# Side-chain swaps in a minibinder against AcpXL

The binder covers a mostly helical face of the bacterial acyl carrier protein AcpXL, where a hydrophobic patch lies among charged side chains. An 86-residue minibinder, it meets this surface with helices 1 and 4. All structures and binding outcomes here are computed, not measured.

Target: MNVNEVYPKVSEIIADVLVIDQDDVTVDKSLIMDLGAESIDFLDLVFQLEKEFKIKIPRGQLEKNARGDLAEDEFEKGGALTERGLAALKSYLSEVPAERFKTNMKVNEIPMLFTVETFCKLVVSALQEQQAVEALA

Starting binder: SRYDMERRFDMIVEVFGGGYDSLLEVYNKLAAIVDAPGPVDDKAVEDLKAEIERRFSYKQARVLPGYVDVTVDEAREEKRLAAANQ

In silico complex, binder last:
């Protein structure tokens, strides 16, 4: 499974949730900044993706993935990303253009970076984890 | 699973920011539907969705049926697998 294989269905779901034209849902679009998503839309999106792909997307999974092996205080302090935290975030969100990241970025601003491709990658990763668990059975 | 049902419910409570008693009623009715022995009762699912549409704002009435649908789909699959393993 790769981004290209999941994109048709992911873009369809995003368009349905946001009540917009699927042709506008291209991989580079920020859900918040470009497509107008709100917190309730992210919740609806997560439920629809879990249903469609039979995957689990726990709360804050994208932020947890970005943190990786960093301790919480290595990633952020007082609600702001550290230098190491920002570097880890940029590495994880490699699909996001570098100019969208701020040097003094706050943790609560991270969702503004999420693009359609970000969610495609999230779905691919979740499918791969599920396949790995099933293979061990 | 009940864990996933609770996880999703917690996300709803946080995002909605109010109306906990009404949300808990939806949760409990959904739990009764999926915990009942035998196949999931389609009429009960549709009745719950209709109740949601009457009681909640248009944005809430979009998310809650989605929550019901994903929960019911998982329950149907679990029940189908349990029956196949007899």

Each mutant is compared with the parent sequence, the best design up to that point.

## 1. A36K and V70L

The binder's Ala36 lies in a loop with no steady target contact, while Val70 rests against the target's Glu50 and Lys51. What comes of swapping both?

The mutant is superior by the score and becomes the parent sequence. Lys36 stays uninvolved, but Leu70 also reaches the target's Phe47, a plausible though unisolated source of the gain. Salt bridges shift too: the binder's Lys59 gains the target's Asp41, and its Asp69 replaces Asp73 as partner to the target's Lys51.

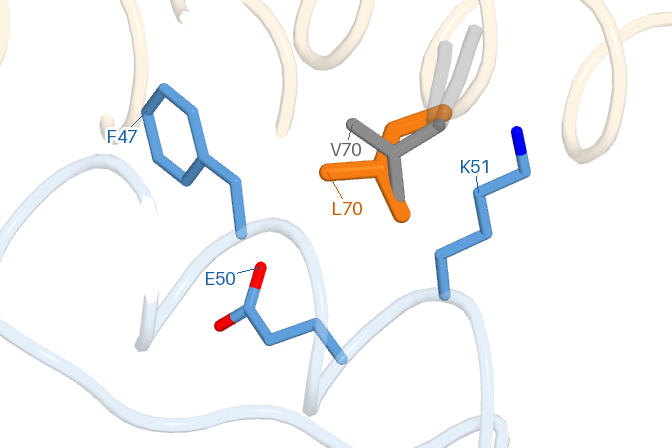
V70L beside the target's Phe47, Glu50 and Lys51, with the old side chain gray, the new one orange and target residues blue. Here and below, any dashes link polar atoms that lie close in one sampled model; the discussion ignores those that don't recur across predictions.

## 2. D4I

On helix 1, the binder's Asp4 forms a salt bridge with the target's Lys56. How does isoleucine compare?

By the score it is inferior. Ile4 still touches Lys56 but cannot pair with its charge, and the binder's Arg7 loses its bonds to the target's Glu50 and Ile57 backbone. Aspartate probably helps position this end of the helix.

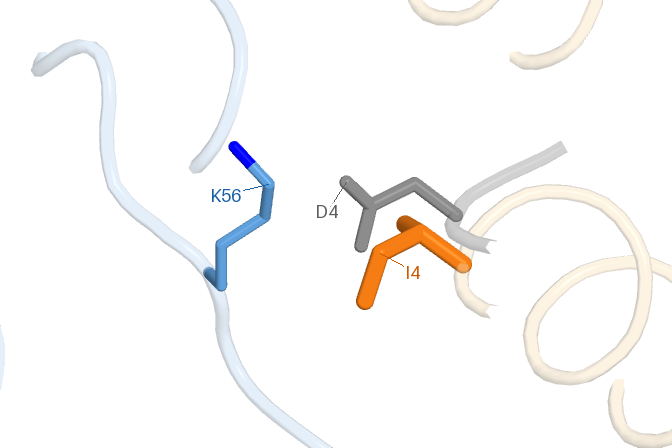
D4I next to the target's Lys56.

## 3. I12K

The binder's Ile12 sits against the target's Leu43 and Phe47. What happens with lysine here?

This mutant is far inferior, and no reliable complex is predicted. Burying a charge against hydrophobic side chains is the likely cost.

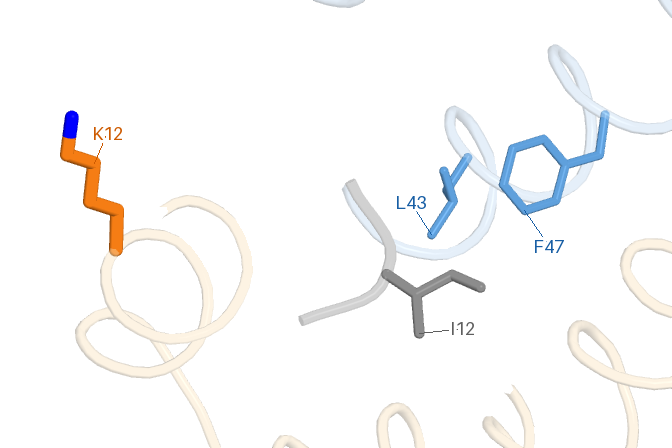
I12K laid onto the parent's pose, with the target's Leu43 and Phe47.

## 4. K59H, R62H and D69E

On helix 4, the binder's Lys59 pairs with the target's Glu38 and Asp41 and touches Ile40. Its Arg62 bonds to the target's Asp44 and the backbone of Asp16 and Val17, and its Asp69 pairs with the target's Lys51. How do these swaps fare together?

The score rates them far inferior, and the binder's placement becomes uncertain. Short, mostly neutral histidines probably serve the acidic patch poorly, though no swap is isolated.

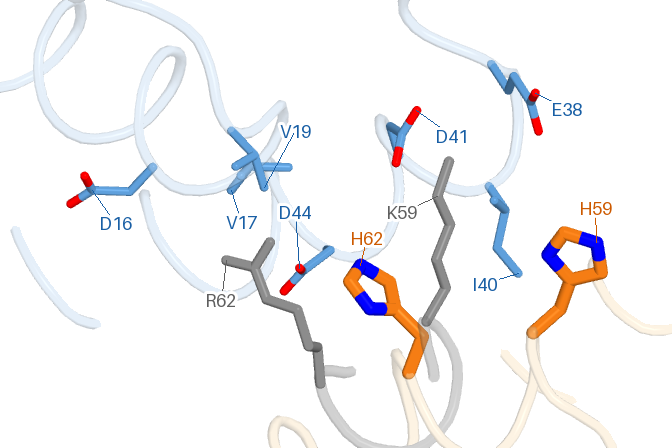
R62H and K59H near the target's Asp16, Val17, Glu38, Ile40, Asp41 and Asp44.

## 5. R7Y, E14D and R62Q

The binder's Arg7 bonds to the target's Glu50 and Ile57 backbone and touches Pro58. Its Glu14 pairs with the target's Arg59, and its Arg62 holds the target's Asp44 and nearby backbone. What does this combination do?

It proves inferior by the score. Tyr7 keeps the Pro58 contact and hydrogen-bonds to Glu50, Asp14 keeps its salt bridge, and Gln62 only grazes Asp44. The lost arginine salt bridges are the likeliest cause.

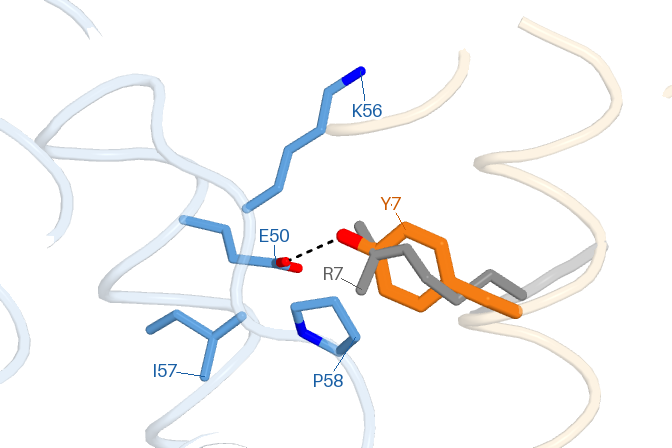
R7Y among the target's Glu50, Lys56, Ile57 and Pro58.

## 6. L24A, G66W and Y67F

The binder's Leu24, on helix 2, has no lasting target contact. On helix 4, Gly66 just brushes the target's Gln48, and Tyr67 leans on its Phe47. Where do these swaps leave the design?

They yield a superior mutant, and all are carried forward. Trp66 lies across the target's Phe47, Gln48 and Lys51 and hydrogen-bonds to Asp44. Phe67 keeps the Phe47 contact, Ala24 makes none, and the binder's Asp73 takes back the Lys51 salt bridge. Tryptophan covering exposed surface may explain the gain, but the swaps share the credit.

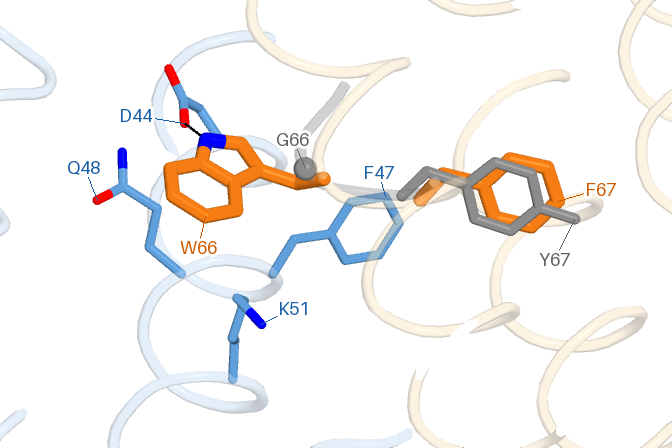
G66W and Y67F with the target's Asp44, Phe47, Gln48 and Lys51.

## 7. M11E

The binder's Met11 touches the target's Leu43, Phe47 and Arg59. What is the effect of glutamate?

It is superior by the score and joins the parent sequence. Glu11 gives up the hydrophobic contacts, stays against Arg59 and hydrogen-bonds to its backbone. That bond, perhaps helped by the nearby positive charge, seems to outweigh the losses, which include the binder's Arg7 bond to the target's Ile57.

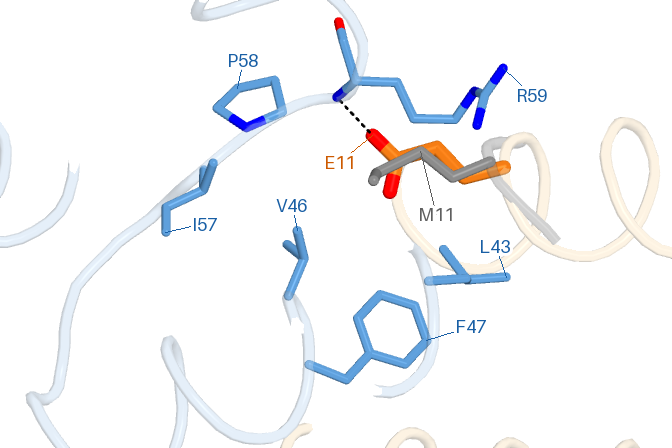
M11E amid the target's Leu43, Phe47, Ile57, Pro58 and Arg59.

## 8. R62F

The binder's Arg62 now forms salt bridges with the target's Asp16 and Asp44 and bonds to the Asp16 backbone. How does an aromatic ring do instead?

The result is far inferior, with no trustworthy docking. Phenylalanine offers neither charge nor hydrogen bonds. Together with the histidine and glutamine mutants, this suggests the site wants a long, positive side chain.

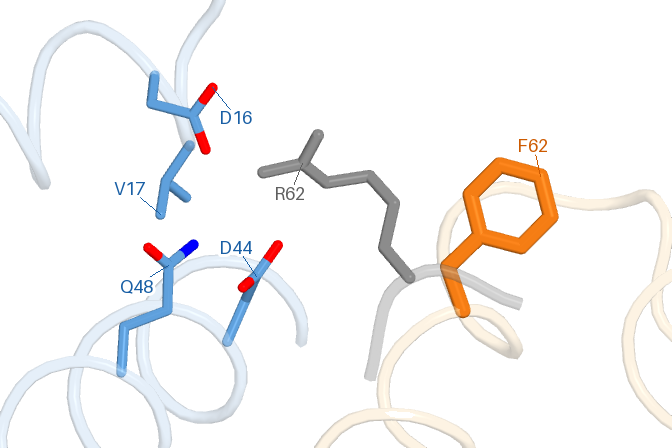
R62F laid onto the parent's pose, near the target's Asp16, Val17, Asp44 and Gln48.

## 9. R8L and V63L

The binder's Arg8 lies on the target's Phe47 and pairs with Glu50, close to the like charge of Lys56. Its Val63 nestles among the target's Ile40, Leu43, Asp44 and Phe47. What if both become leucine?

By the score, the pair is far inferior, and the model settles on no dependable arrangement. Leu8 cannot form a salt bridge and Leu63 may crowd a snug site; either could be responsible.

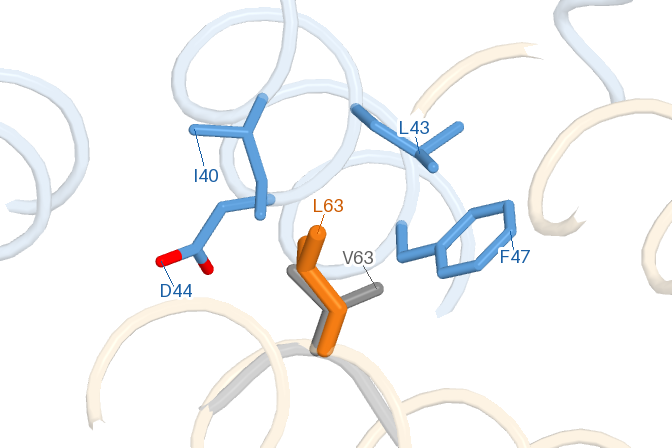
V63L laid onto the parent's pose, among the target's Ile40, Leu43, Asp44 and Phe47.

## 10. I12L, F16Y and E74Y

The binder's Ile12 contacts the target's Leu43 and Phe47, its Phe16 meets the target's Ile40, and its Glu74 hardly reaches the target's Lys56. How does this trio of swaps compare?

It comes out far inferior, leaving the binding geometry unresolved. The hydrophobic patch may be sensitive to altered branching or an added hydroxyl, but without contacts the cause stays open.

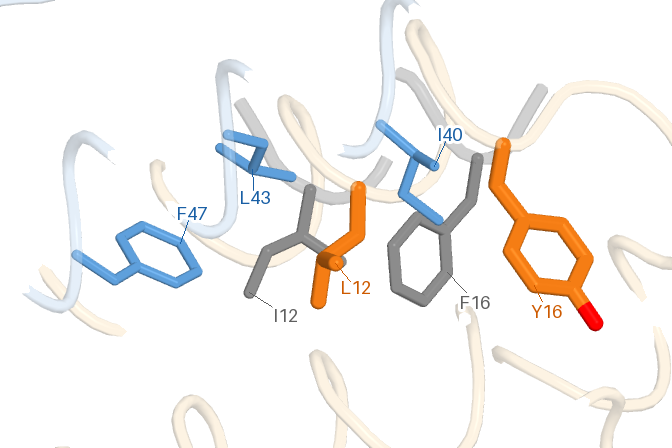
I12L and F16Y facing the target's Ile40, Leu43 and Phe47.

## 11. E14D

The binder's Glu14 forms a salt bridge with the target's Arg59. What does shortening it do?

The mutant is about level by the score, so Glu14 stays. Asp14 makes the same bridge, presumably because arginine is flexible enough to meet either acid. This also points toward the arginine swaps as the trouble in mutant 5.

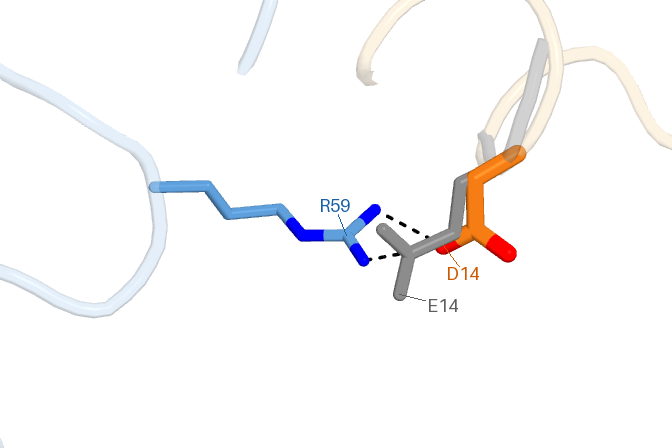
E14D beside the target's Arg59.

## 12. E11L

The binder's Glu11 rests on the target's Arg59 and bonds to its backbone. How does leucine fare?

The score marks it inferior. Leu11 touches the target's Leu43 and Arg59 but cannot make the hydrogen bond, and the binder's Arg7 leaves the target's Pro58. As with methionine, hydrophobic contact appears to be worth less here than the polar bond.

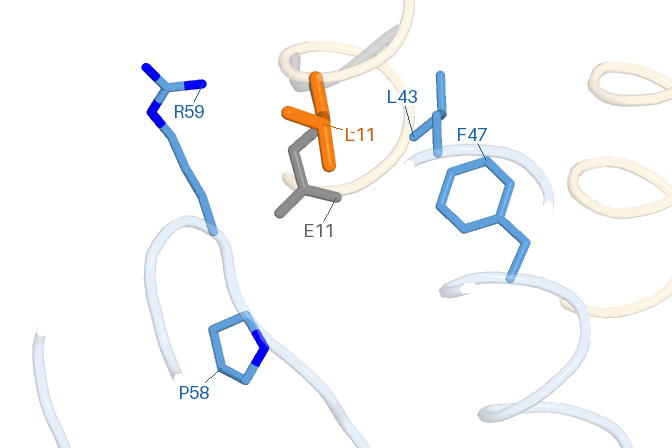
E11L with the target's Leu43, Phe47, Pro58 and Arg59.

## 13. V15I, F67N and L70K

The binder's Val15 fits against the target's Ser39, Ile40, Leu43 and Arg59. Its Phe67 and Leu70 both cover the target's Phe47, with Leu70 extending to Glu50 and Lys51. What follows from changing them together?

The mutant is far inferior and cannot be placed with confidence. Polar side chains probably cover Phe47 poorly, Lys70 may repel Lys51, and Ile15 may be too large. These effects cannot be separated.

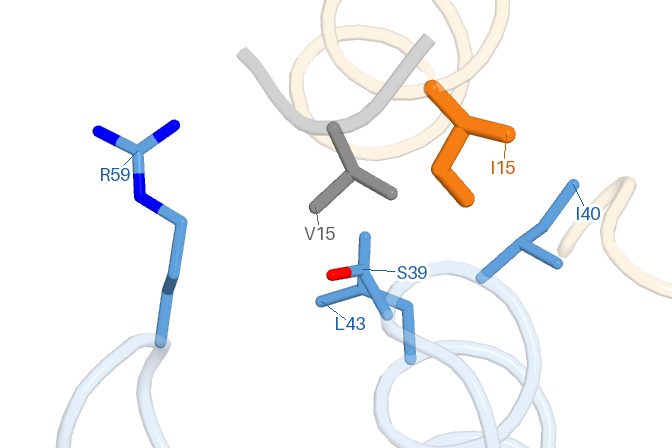
V15I against the target's Ser39, Ile40, Leu43 and Arg59.

## 14. R8N

The binder's Arg8 spans the target's Phe47 and Glu50, near Lys56. How does a small, neutral side chain compare?

Asparagine is far inferior by the score. It still touches Phe47 but loses the Glu50 salt bridge, while the binder's Arg7 slips off the target's Pro58. The bridge apparently matters more than any repulsion from Lys56.

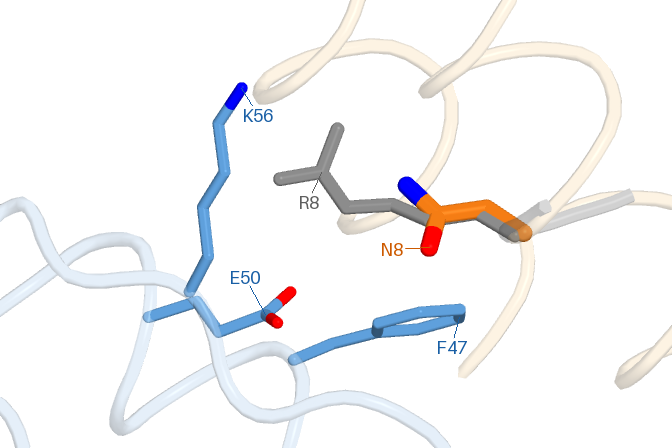
R8N near the target's Phe47, Glu50 and Lys56.

## 15. D4N, V15Y and F16Y

The binder's Asp4 pairs with the target's Lys56. Its Val15 contacts the target's Ser39, Ile40, Leu43 and Arg59, and its Phe16 shares Ile40. What do an amide and two tyrosines bring?

They make a far inferior mutant. Asn4 loses the salt bridge, Tyr15 loses Arg59, and Tyr16 scarcely meets Ile40. The binder's Ile12 leaves the target's Leu43, and its Lys59 leaves the target's Glu38 and Ile40, although its Arg62 gains the target's Asp41. Added bulk may be prying the interface apart, with the lost charge also contributing.

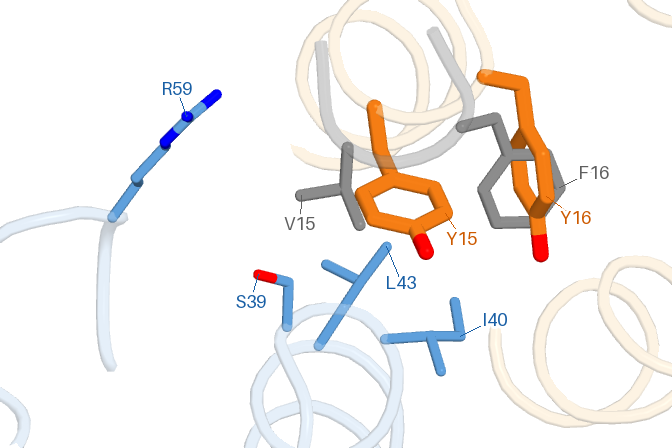
V15Y and F16Y beside the target's Ser39, Ile40, Leu43 and Arg59.

## 16. R8W

The binder's Arg8 lies along the target's Phe47 and pairs with Glu50. What does tryptophan do in its place?

This swap, too, is far inferior by the score. Trp8 spreads over the target's Leu43, Val46, Phe47 and Glu50, but forms no salt bridge. Despite some new contacts elsewhere, the binder's Asp4, Arg7 and Glu11 loosen their hold on the target's Lys56, Pro58 and Arg59, respectively. Every replacement tried here lacks the positive charge, and extra packing does not seem to compensate.

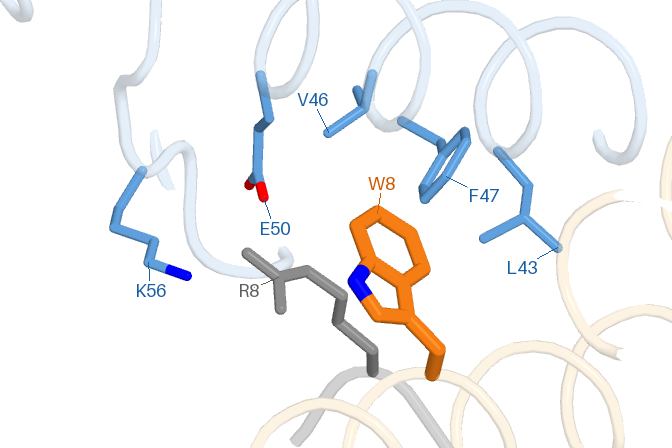
R8W among the target's Leu43, Val46, Phe47, Glu50 and Lys56.

## What the predictions favor

The best design is mutant 7, carrying M11E, L24A, A36K, G66W, Y67F and V70L. It is far superior to the start by the score, and its interface is predicted with confidence.

Final binder: SRYDMERRFDEIVEVFGGGYDSLAEVYNKLAAIVDKPGPVDDKAVEDLKAEIERRFSYKQARVLPWFVDLTVDEAREEKRLAAANQ

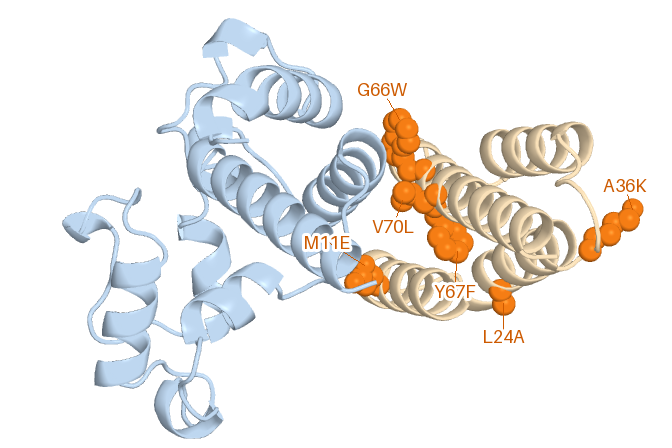
The final complex, with the target pale blue, the binder pale orange and side chains that differ from the start as orange spheres.

The predictions favor close-fitting hydrophobic cover for the target's Ile40, Leu43 and Phe47. The binder supplies it with Ile12, Val15, Phe16 and Val63, flanked by Trp66, Phe67 and Leu70, whose individual contributions remain untested.

Around that center, they favor complementary charges. The binder's Arg7 and especially Arg8 serve the target's Glu50, while its Lys59 and Arg62 serve the target's Asp16, Glu38, Asp41 and Asp44. Acids suit binder position 4, facing the target's Lys56, and positions 11 and 14, facing its Arg59; either acid does at 14.

The changes to avoid are a charge at binder position 12, a hydrophobic side chain at 4 or 11, and loss of arginine at 8 or 62. Extra bulk at 15, 16 or 63 also looks risky, though it appears only in combination with other swaps.